# Tuning an antibody against an L7Ae-like protein

The target is the ribosomal protein L7Ae-like RNA K-turn-binding protein from Negativicoccus succinicivorans.

Target sequence: MNLERALSLLGIAQRSGNVISGSDTLIKTLRNGDGELLIIAADCARNNREKLVHLAEREQIDYCFAATATELGDAIGKARRVAVLIMDRGLARAVRERLDE

Starting antibody Fv, with VH and VL each numbered sequentially: VH: DVQLQESGPSLVKPSQTLSLTCSVTGDSITSSGWSWIRKFPGNRLEYMGYVLRKDSSYYNPSLKSRISITRDTSKNQYYLDLNSVTTEDTATYYCANWLLEYWGQGTLVTVSA VL: DIVLTQSPATLSVTPGNSVSLSCRASQSIGNIVHWYQQKSHESPRLLIKYVTELASGIPSRFRGRGRGTRFRLSINSVETEDFGMYFCQQQGLSRNTFGGGTKLEIK

Predicted complex (target, then binder):
């Protein structure tokens, strides 16, 4: 796994307007069936994790567990984020490939 | 309730493609994502990959060049194709839902000349 | 790759006694660890998700714990229906891997 490179790509995605974060906005986006890859922090609390996984499953939006909430927030220039959603298919694939290394 | 059943050949020759079908009853396959897992002799399990509605699939990197998982919503089935098999691909193959909560009964596939 | 090492490989126990099964990760994987039971001639069954959460319909004599690289499955007062294989699985770094399993058998 190349977490440093994956988080760097996530930052690029944020700066190009291709990342949704923040609990209310992220939940609404998932409920609409939008998004290409949901990244859930490995330290996400049970209730929030269950809600996010359930929504991603229902909408069949791909997801994975990676990083801490602090690391996800730092990568996009924000406070702790328990989850982030990549909206662009190409960027989502690039991030996933770095996580799979 | 949802039921999964694997079907396909029990014997495949080396270098051929192993092709399996999972038949899903009790729900539409469009309502979930679907996985393939295999268990080798000696009880080692391997997560192979999954398929989702939006042309999304994910494959274990160790299998990426050989594996394809597809589905046919009109038949309520999804499929595993594993190319260029060797005797090391001898295993029991399971279909399961995306979260591995529901599993098929498994089908033993032997790769032998 | 993350390697999950389960120990012991085989554990013999008299029904009524308690046991603890070990799963050790080659690197820290967070708390995205699941446990499965597989009895002879059956498919795997999900027991524990996310280290500690009992799956639906699983008796409370099953208990999970751990963090970092060390995870355990405990079975209090083993019943005859509990004999079989037990597998841990990790999902915390995108890739799914399984441990090699522990066989629980009657002493």
């Amino acid at each position: 796994m190349n977490l440093e490179r994956a988080l760097s790509l996530l930052g690029i995605a944020q700066r190009s307007g291709n990342v949704i974060s923040g609990s209310d906005t992220l939940i609404k986006t998932l409920r609409n069936g939008d998004g290409e890859l949901l990244i859930i922090a490995a330290d996400c609390a049970r209730n929030n994790r269950e809600k996010l996984v359930h929504l991603a499953e229902r909408e069949q939006i791909d997801y994975c567990f990676a990083a801490t909430a602090t690391e996800l927030g730092d990568a996009i220039g924000k406070a702790r984020r328990v989850a982030v959603l990549i909206m662009d298919r190409g960027l989502a694939r690039a991030v996933r490939e770095r996580l799979d290394e | 309730d949802v039921q999964l059943q694997e079907s396909g050949p029990s014997l495949v020759k080396p270098s051929q493609t192993l092709s399996l079908t999972c038949s899903v009853t009790g729900d539409s396959i469009t309502s979930s994502g679907w996985s393939w897992i295999r268990k080798f002799p000696g009880n080692r399990l391997e997560y192979m990959g999954y398929v989702l509605r939006k042309d999304s699939s994910y494959y274990n990197p160790s299998l990426k060049s050989r594996i394809s998982i597809t589905r046919d919503t009109s038949k309520n089935q999804y499929y595993l194709d594993l190319n260029s098999v060797t005797t090391e691909d001898t295993a029991t193959y399971y279909c399961a839902n995306w979260l591995l909560e529901y599993w098929g009964q498994g089908t033993l596939v032997t790769v032998s000349a | 790759d993350i390697v999950l090492t389960q120990s012991p490989a085989t554990l013999s126990v008299t029904p009524g006694n308690s046991v603890s099964l070990s799963c050790r990760a080659s690197q820290s994987i967070g708390n995205i660890v699941h446990w499965y039971q597989q009895k002879s001639h059956e498919s795997p069954r999900l027991l524990i998700k996310y280290v500690t959460e009992l799956a639906s319909g699983i008796p409370s004599r099953f208990r999970g714990r751990g963090r970092g690289t060390r995870f355990r499955l405990s079975i209090n007062s083993v019943e005859t229906e509990d004999f079989g294989m037990y597998f841990c699985q990790q999902q915390g770094l995108s890739r799914n891997t399984f441990g090699g399993g522990t066989k629980l058998e009657i002493k």

Every structure and binding outcome here comes from computation, not experiment.

## CDR-H2 and the light-chain loops

Trial 1. VH L52 (CDR-H2) rests against target Q60 and D62, and VL Y50 (CDR-L2) against target R49 and F65. What happens with VH L52V and VL Y50S?

Prediction: The variant ranks far lower, with no reliable binding pose. Both replacements are smaller and may leave gaps.

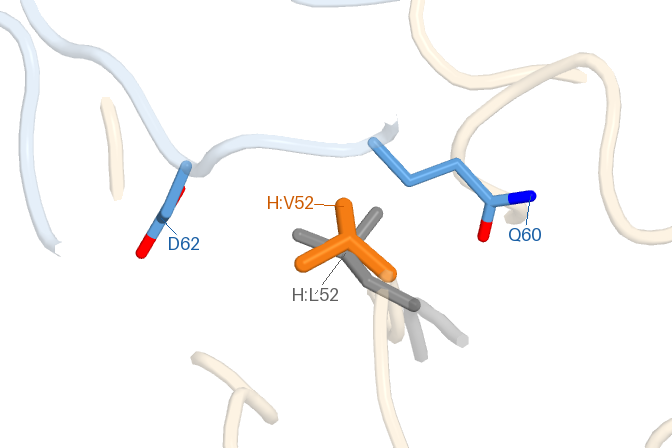
VH L52V overlaid on the earlier pose near Q60 and D62, with the old side chain gray, the new orange and target residues blue. Throughout, dashed lines are the polar contacts of just the one model drawn; a bond that most other predictions lack is treated as absent in the text.

Trial 2. Next to VH L52, VH R53 hydrogen-bonds to target E59 and Q60. How do VH L52E and R53S fare?

Prediction: They rank far lower, and the pose is uncertain. Glutamate probably repels target D62, while serine lacks arginine's reach.

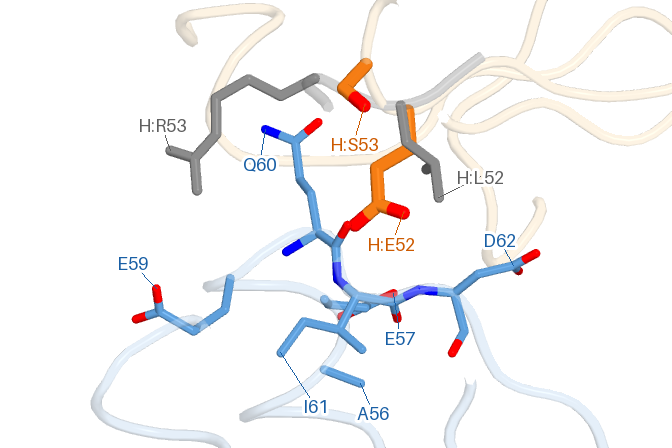
VH L52E and R53S overlaid near target E59, Q60 and D62.

Trial 3. In CDR-L3, VL S94 hydrogen-bonds to target R96 and D100, while VL N96 has no lasting contact. What about VL S94R and N96T?

Prediction: This pair ranks lower. The arginine reaches target M1 and the D100 backbone but gives up R96, perhaps avoiding its like charge. The threonine stays uninvolved.

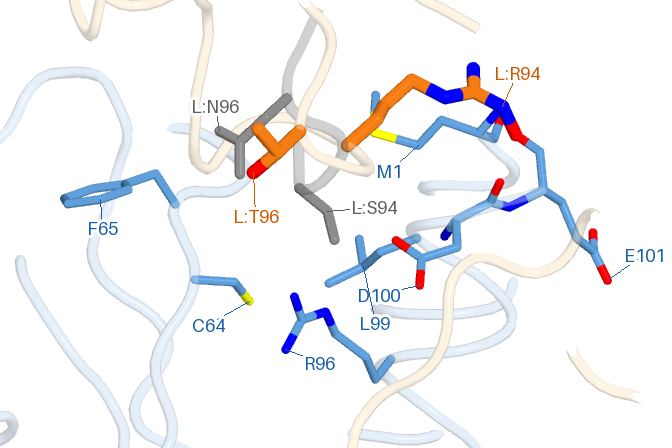
VL S94R and N96T near target M1, R96 and D100.

Trial 4. VH L52 and R53 both lie against target Q60. Can they take L52F and R53P?

Prediction: The ranking falls far lower, and no pose is dependable. Phenylalanine may crowd the site, and proline cannot donate arginine's hydrogen bonds.

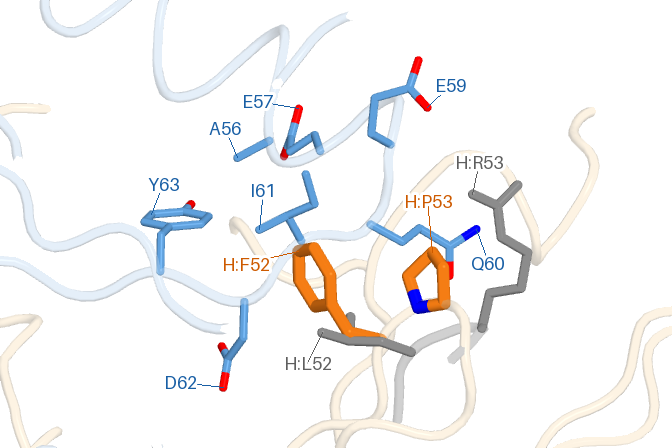
VH L52F and R53P overlaid near target E59, Q60 and D62.

## Around target F65

Trial 5. VH S32 (CDR-H1) grazes target Q60, and VH Y58 (CDR-H2) meets R96 and bonds to D100. VL I32 (CDR-L1) leans on target F65, which VL G92 (CDR-L3) brushes. What follows from VH S32E and Y58Q with VL I32Y and G92S?

Prediction: The set ranks far lower. VL Y32 adds target A42 and R49, but VH Q58 loses D100. Placing glutamate near an acidic surface may also cost.

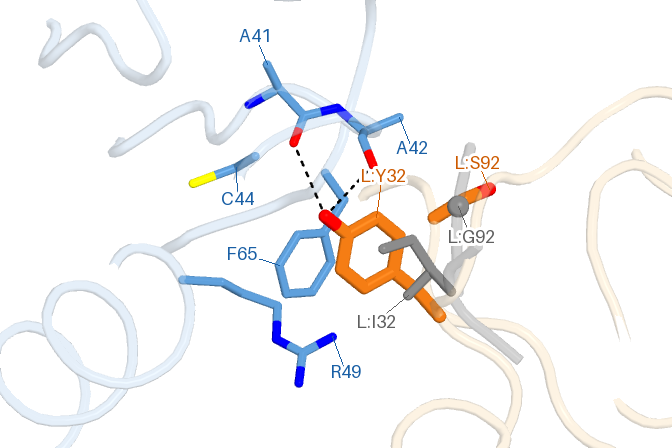
VL I32Y and G92S near target A42, R49 and F65.

Trial 6. VH W98 (CDR-H3) covers target E57, D62 and Y63, with VH L52 also on D62. VL Q91 and, faintly, G92 touch target F65. How about VH L52P and W98E with VL Q91D and G92L?

Prediction: Far lower is where they rank, without a trustworthy pose. Glutamate facing two target carboxylates is a likely contributor.

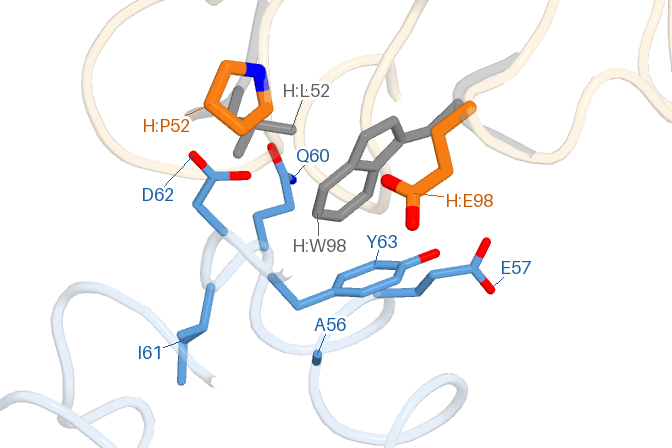
VH W98E and L52P overlaid near target E57, D62 and Y63.

Trial 7. The VH T30 backbone (CDR-H1) bonds to target Q60, while VL I32, Y50 and G92 border F65. What do VH T30Q and VL I32F, Y50L and G92R do?

Prediction: They rank lower. The backbone bond survives and VL F32 still meets F65, but VL L50 and R92 hold no contact. The tyrosine ring is probably missed.

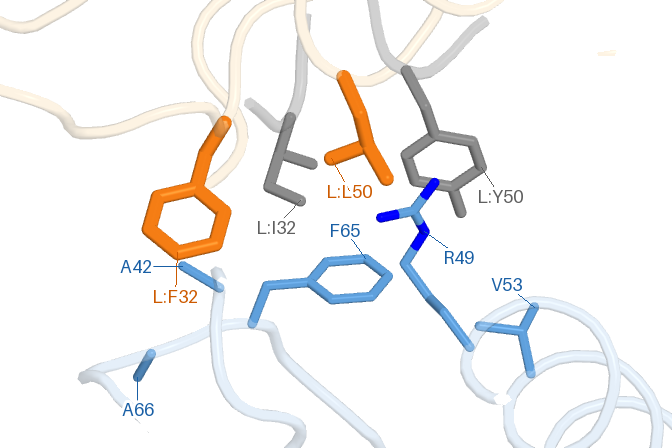
VL I32F and Y50L near target R49 and F65.

Trial 8. VH Y50 (CDR-H2) hydrogen-bonds to target D62 and R96, and VL S94 to R96 and D100. What if they become VH Y50I and VL S94M?

Prediction: The design ranks far lower, its placement unresolved. Isoleucine has no hydroxyl for D62, a plausible but unisolated cause.

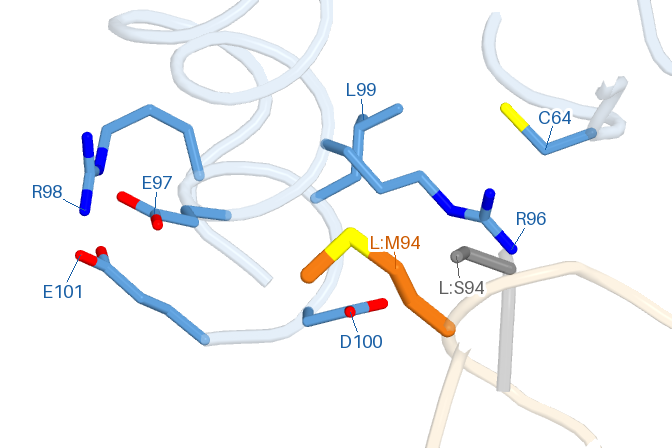
VL S94M overlaid near target C64, R96 and D100.

Trial 9. VL E53 (CDR-L2) forms salt bridges with target R46 and R49 but lies near E50. VL G92 skims target F65 and A66. Where do VL E53W and G92I land?

Prediction: They rank about level, so the working design stays. Tryptophan lies against target R46 and E50, isoleucine meets A42 and F65, and VL L93 gains a backbone bond to F65. These gains may offset the lost bridges.

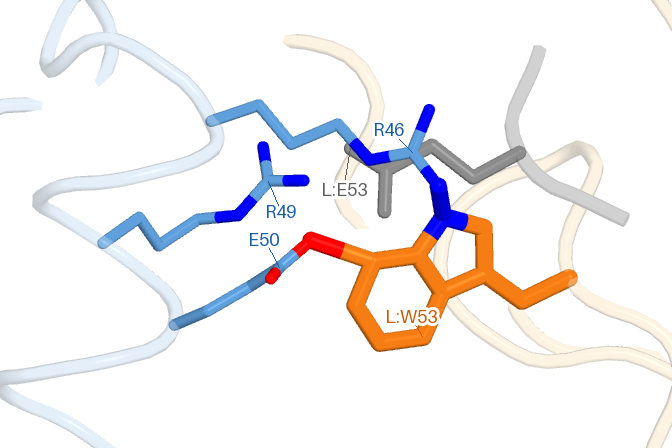
VL E53W near target R46, R49 and E50.

## Around target E57 and D62

Trial 10. VH W98 sits against target E57, D62 and Y63, and VL N31 (CDR-L1) just reaches A42. What comes of VH W98R and VL N31D?

Prediction: The pair ranks higher and becomes the working design. VH R98 forms salt bridges with target E57 and D62 and bonds to the Y63 backbone. VL D31 pairs with target R46 and R49. Matching charges probably explains the gain, though neither replacement is tested alone.

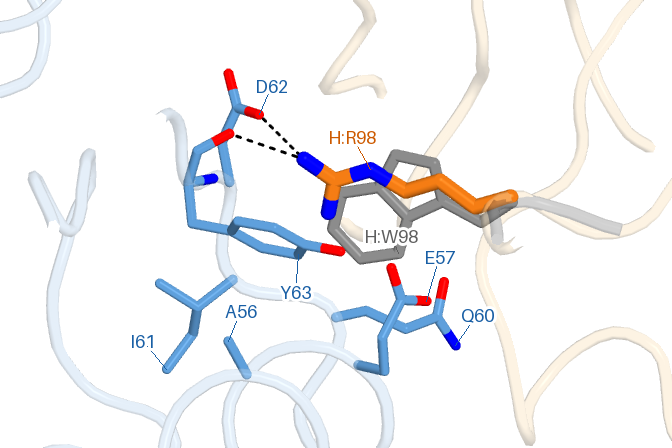
VH W98R near target E57, D62 and Y63.

Trial 11. VH Y50, R53 and Y58 hydrogen-bond to target partners including D62, E59 and D100, respectively. VH L99 (CDR-H3) touches E57. How do VH Y50I, R53K, Y58F and L99V compare?

Prediction: They rank far lower and yield no convincing pose. Losing both hydroxyls and arginine's guanidinium group may strip away too many hydrogen bonds.

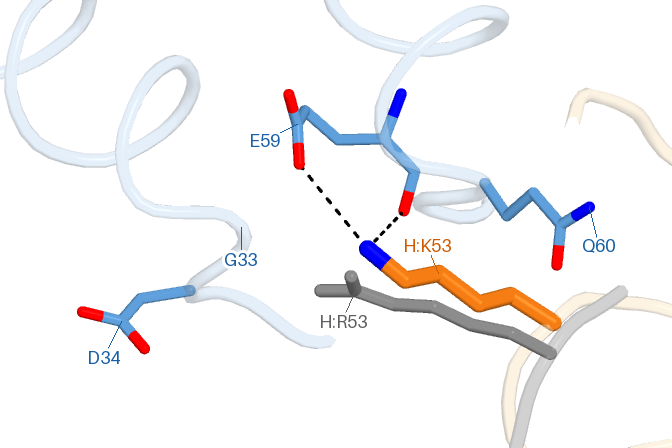
VH R53K near target G33, E59 and Q60.

Trial 12. In CDR-H1, VH I29 grazes target Q60, and VH S32 grazes E57 and Q60. What about VH I29L and S32P?

Prediction: This variant ranks far lower. Both positions leave Q60, and VH R53 loses its bonds to target E59 and Q60. Proline may distort the loop and disturb neighbouring CDR-H2.

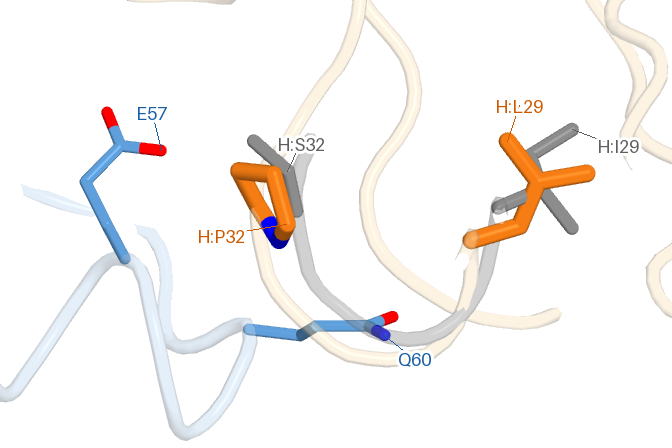
VH S32P and I29L near target E57 and Q60.

Trial 13. VH S31 (CDR-H1) brushes target E57 and Q60, while VL S94 bonds to F65, R96 and D100. What happens with VH S31H and VL S94L?

Prediction: The result ranks far lower. Histidine makes only glancing contact, and leucine trades the hydrogen bonds for packing against target C64, R96, L99 and D100. The contacts alone do not explain so large a drop.

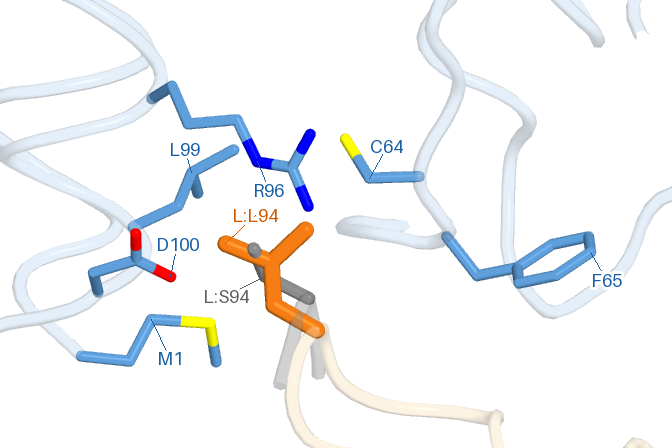
VL S94L near target C64, R96, L99 and D100.

Trial 14. VH S31 and R98 face target E57, while VH Y58 and VL S94 bond to D100. How do VH S31T, Y58K and R98H fare with VL S94E?

Prediction: Together they rank far lower, with no settled pose. Mostly neutral histidine is unlikely to keep arginine's salt bridges, and glutamate may repel D100.

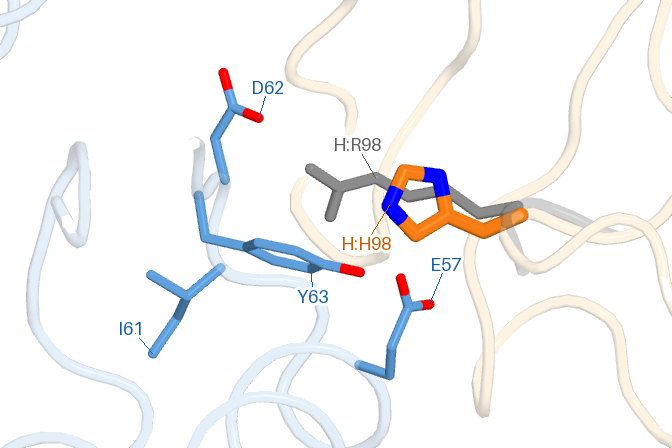
VH R98H overlaid near target E57, D62 and Y63.

## The CDR3 loops and the edge of CDR-H2

Trial 15. VH S56 (CDR-H2) skims target R89, and VH Y58 holds R96 and D100. VL G92 brushes target A42, F65 and A66, and VL L93 touches M1. What do VH S56A and Y58P with VL G92M and L93K bring?

Prediction: The ranking is essentially unchanged, and none is kept. Alanine leaves R89 and proline loses D100, but methionine settles against A42, F65 and A66, and the VL K93 backbone bonds to F65. Gains and losses seem to cancel.

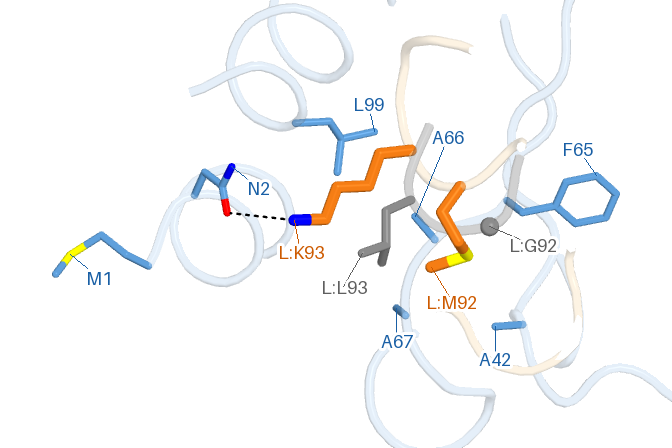
VL L93K and G92M near target A42, F65 and A66.

Trial 16. VH I29 lightly touches target Q60, and VH L99 rests on E57. What about VH I29L and L99F?

Prediction: They rank lower. VH L29 still grazes Q60, but phenylalanine moves to target V53, and VH R98 loses its bridge to E57. The bulkier ring may displace its neighbour.

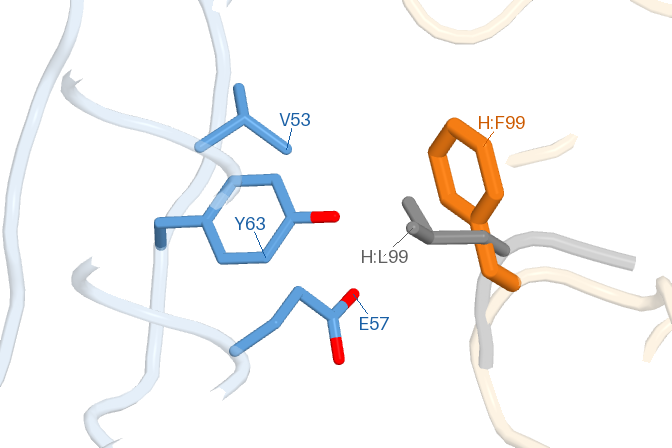
VH L99F near target V53, E57 and Y63.

Trial 17. VH S56 only skims target R89, and VL I29 (CDR-L1) has no lasting contact. What follows from VH S56Y and VL I29V?

Prediction: The variant ranks higher, and both replacements join the working design. Tyrosine lies against target D62 and R89 and hydrogen-bonds to D62. Its reach is the likelier benefit, since valine stays off the target.

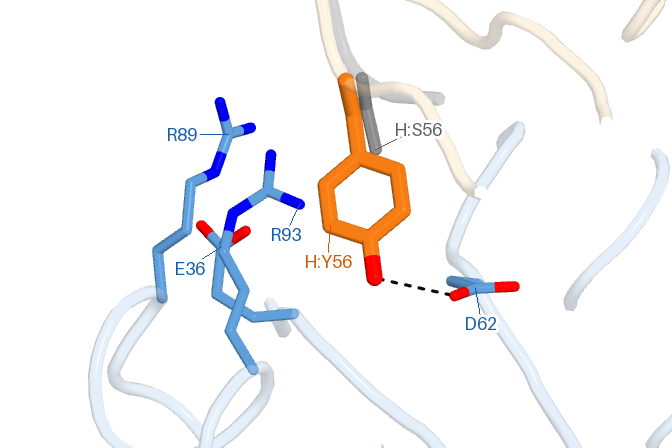
VH S56Y near target D62 and R89.

Trial 18. VH S32 grazes target Q60. VL G92 brushes target F65, VL L93 touches M1, and VL S94 bonds to F65, R96 and D100. How does VH S32G fare with VL G92L, L93G and S94M?

Prediction: The combination ranks higher and is kept. VL L92 covers target M1 and F65, VL G93 supplies the backbone bond to F65, and VL M94 nestles against C64, R96 and D100. VH G33 gains a backbone bond to target E57. The glycines may let both loops adjust. VL G92L and S94M each appeared in earlier low-ranking sets, so their neighbours probably matter.

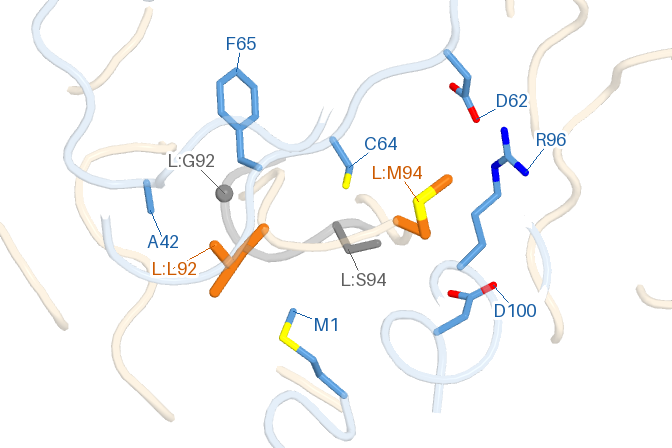
VL S94M and G92L near target M1, C64, F65, R96 and D100.

## The whole interface

The best design ranks far higher than the start, with a confidently predicted interface. It carries VH S32G, S56Y and W98R, and VL I29V, N31D, G92L, L93G and S94M.

Final sequence: VH: DVQLQESGPSLVKPSQTLSLTCSVTGDSITSGGWSWIRKFPGNRLEYMGYVLRKDYSYYNPSLKSRISITRDTSKNQYYLDLNSVTTEDTATYYCANRLLEYWGQGTLVTVSA VL: DIVLTQSPATLSVTPGNSVSLSCRASQSVGDIVHWYQQKSHESPRLLIKYVTELASGIPSRFRGRGRGTRFRLSINSVETEDFGMYFCQQQLGMRNTFGGGTKLEIK

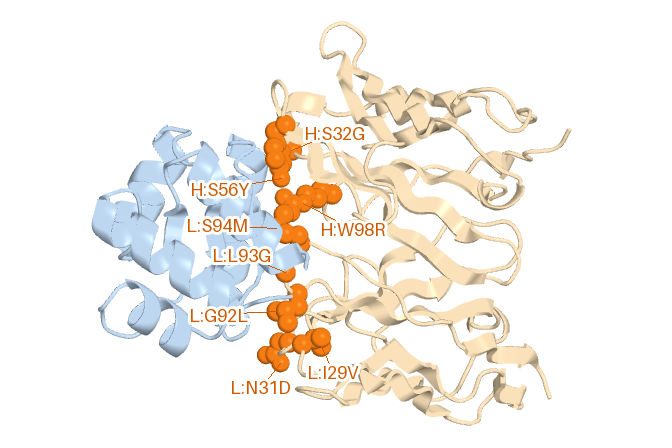
The final complex, with the target pale blue, the binder pale orange and replaced side chains as orange spheres.

Because replacements always come in groups, each position's role is inferred. The predictions favor positive charge and hydrogen-bond donors along target E57 to D62: arginines at VH 53 and 98 and tyrosines at VH 50 and 56, alongside leucines at VH 52 and 99.

Around target F65, they favor tyrosine at VL 50, nonpolar packing from VL I32 and L92, and a backbone bond from VL G93. VL M94 and VH Y58 meet target D100, though proline at VH 58 is tolerated in one combination. Target R46 and R49 suit an acidic partner such as VL E53; the VL D31 bridges do not persist in the final model.

The predictions argue against acidic side chains facing target E57, D62 or D100, proline at VH 32, 52 or 53, extra bulk at VH 99, and removing the tyrosine at position 50 of either chain.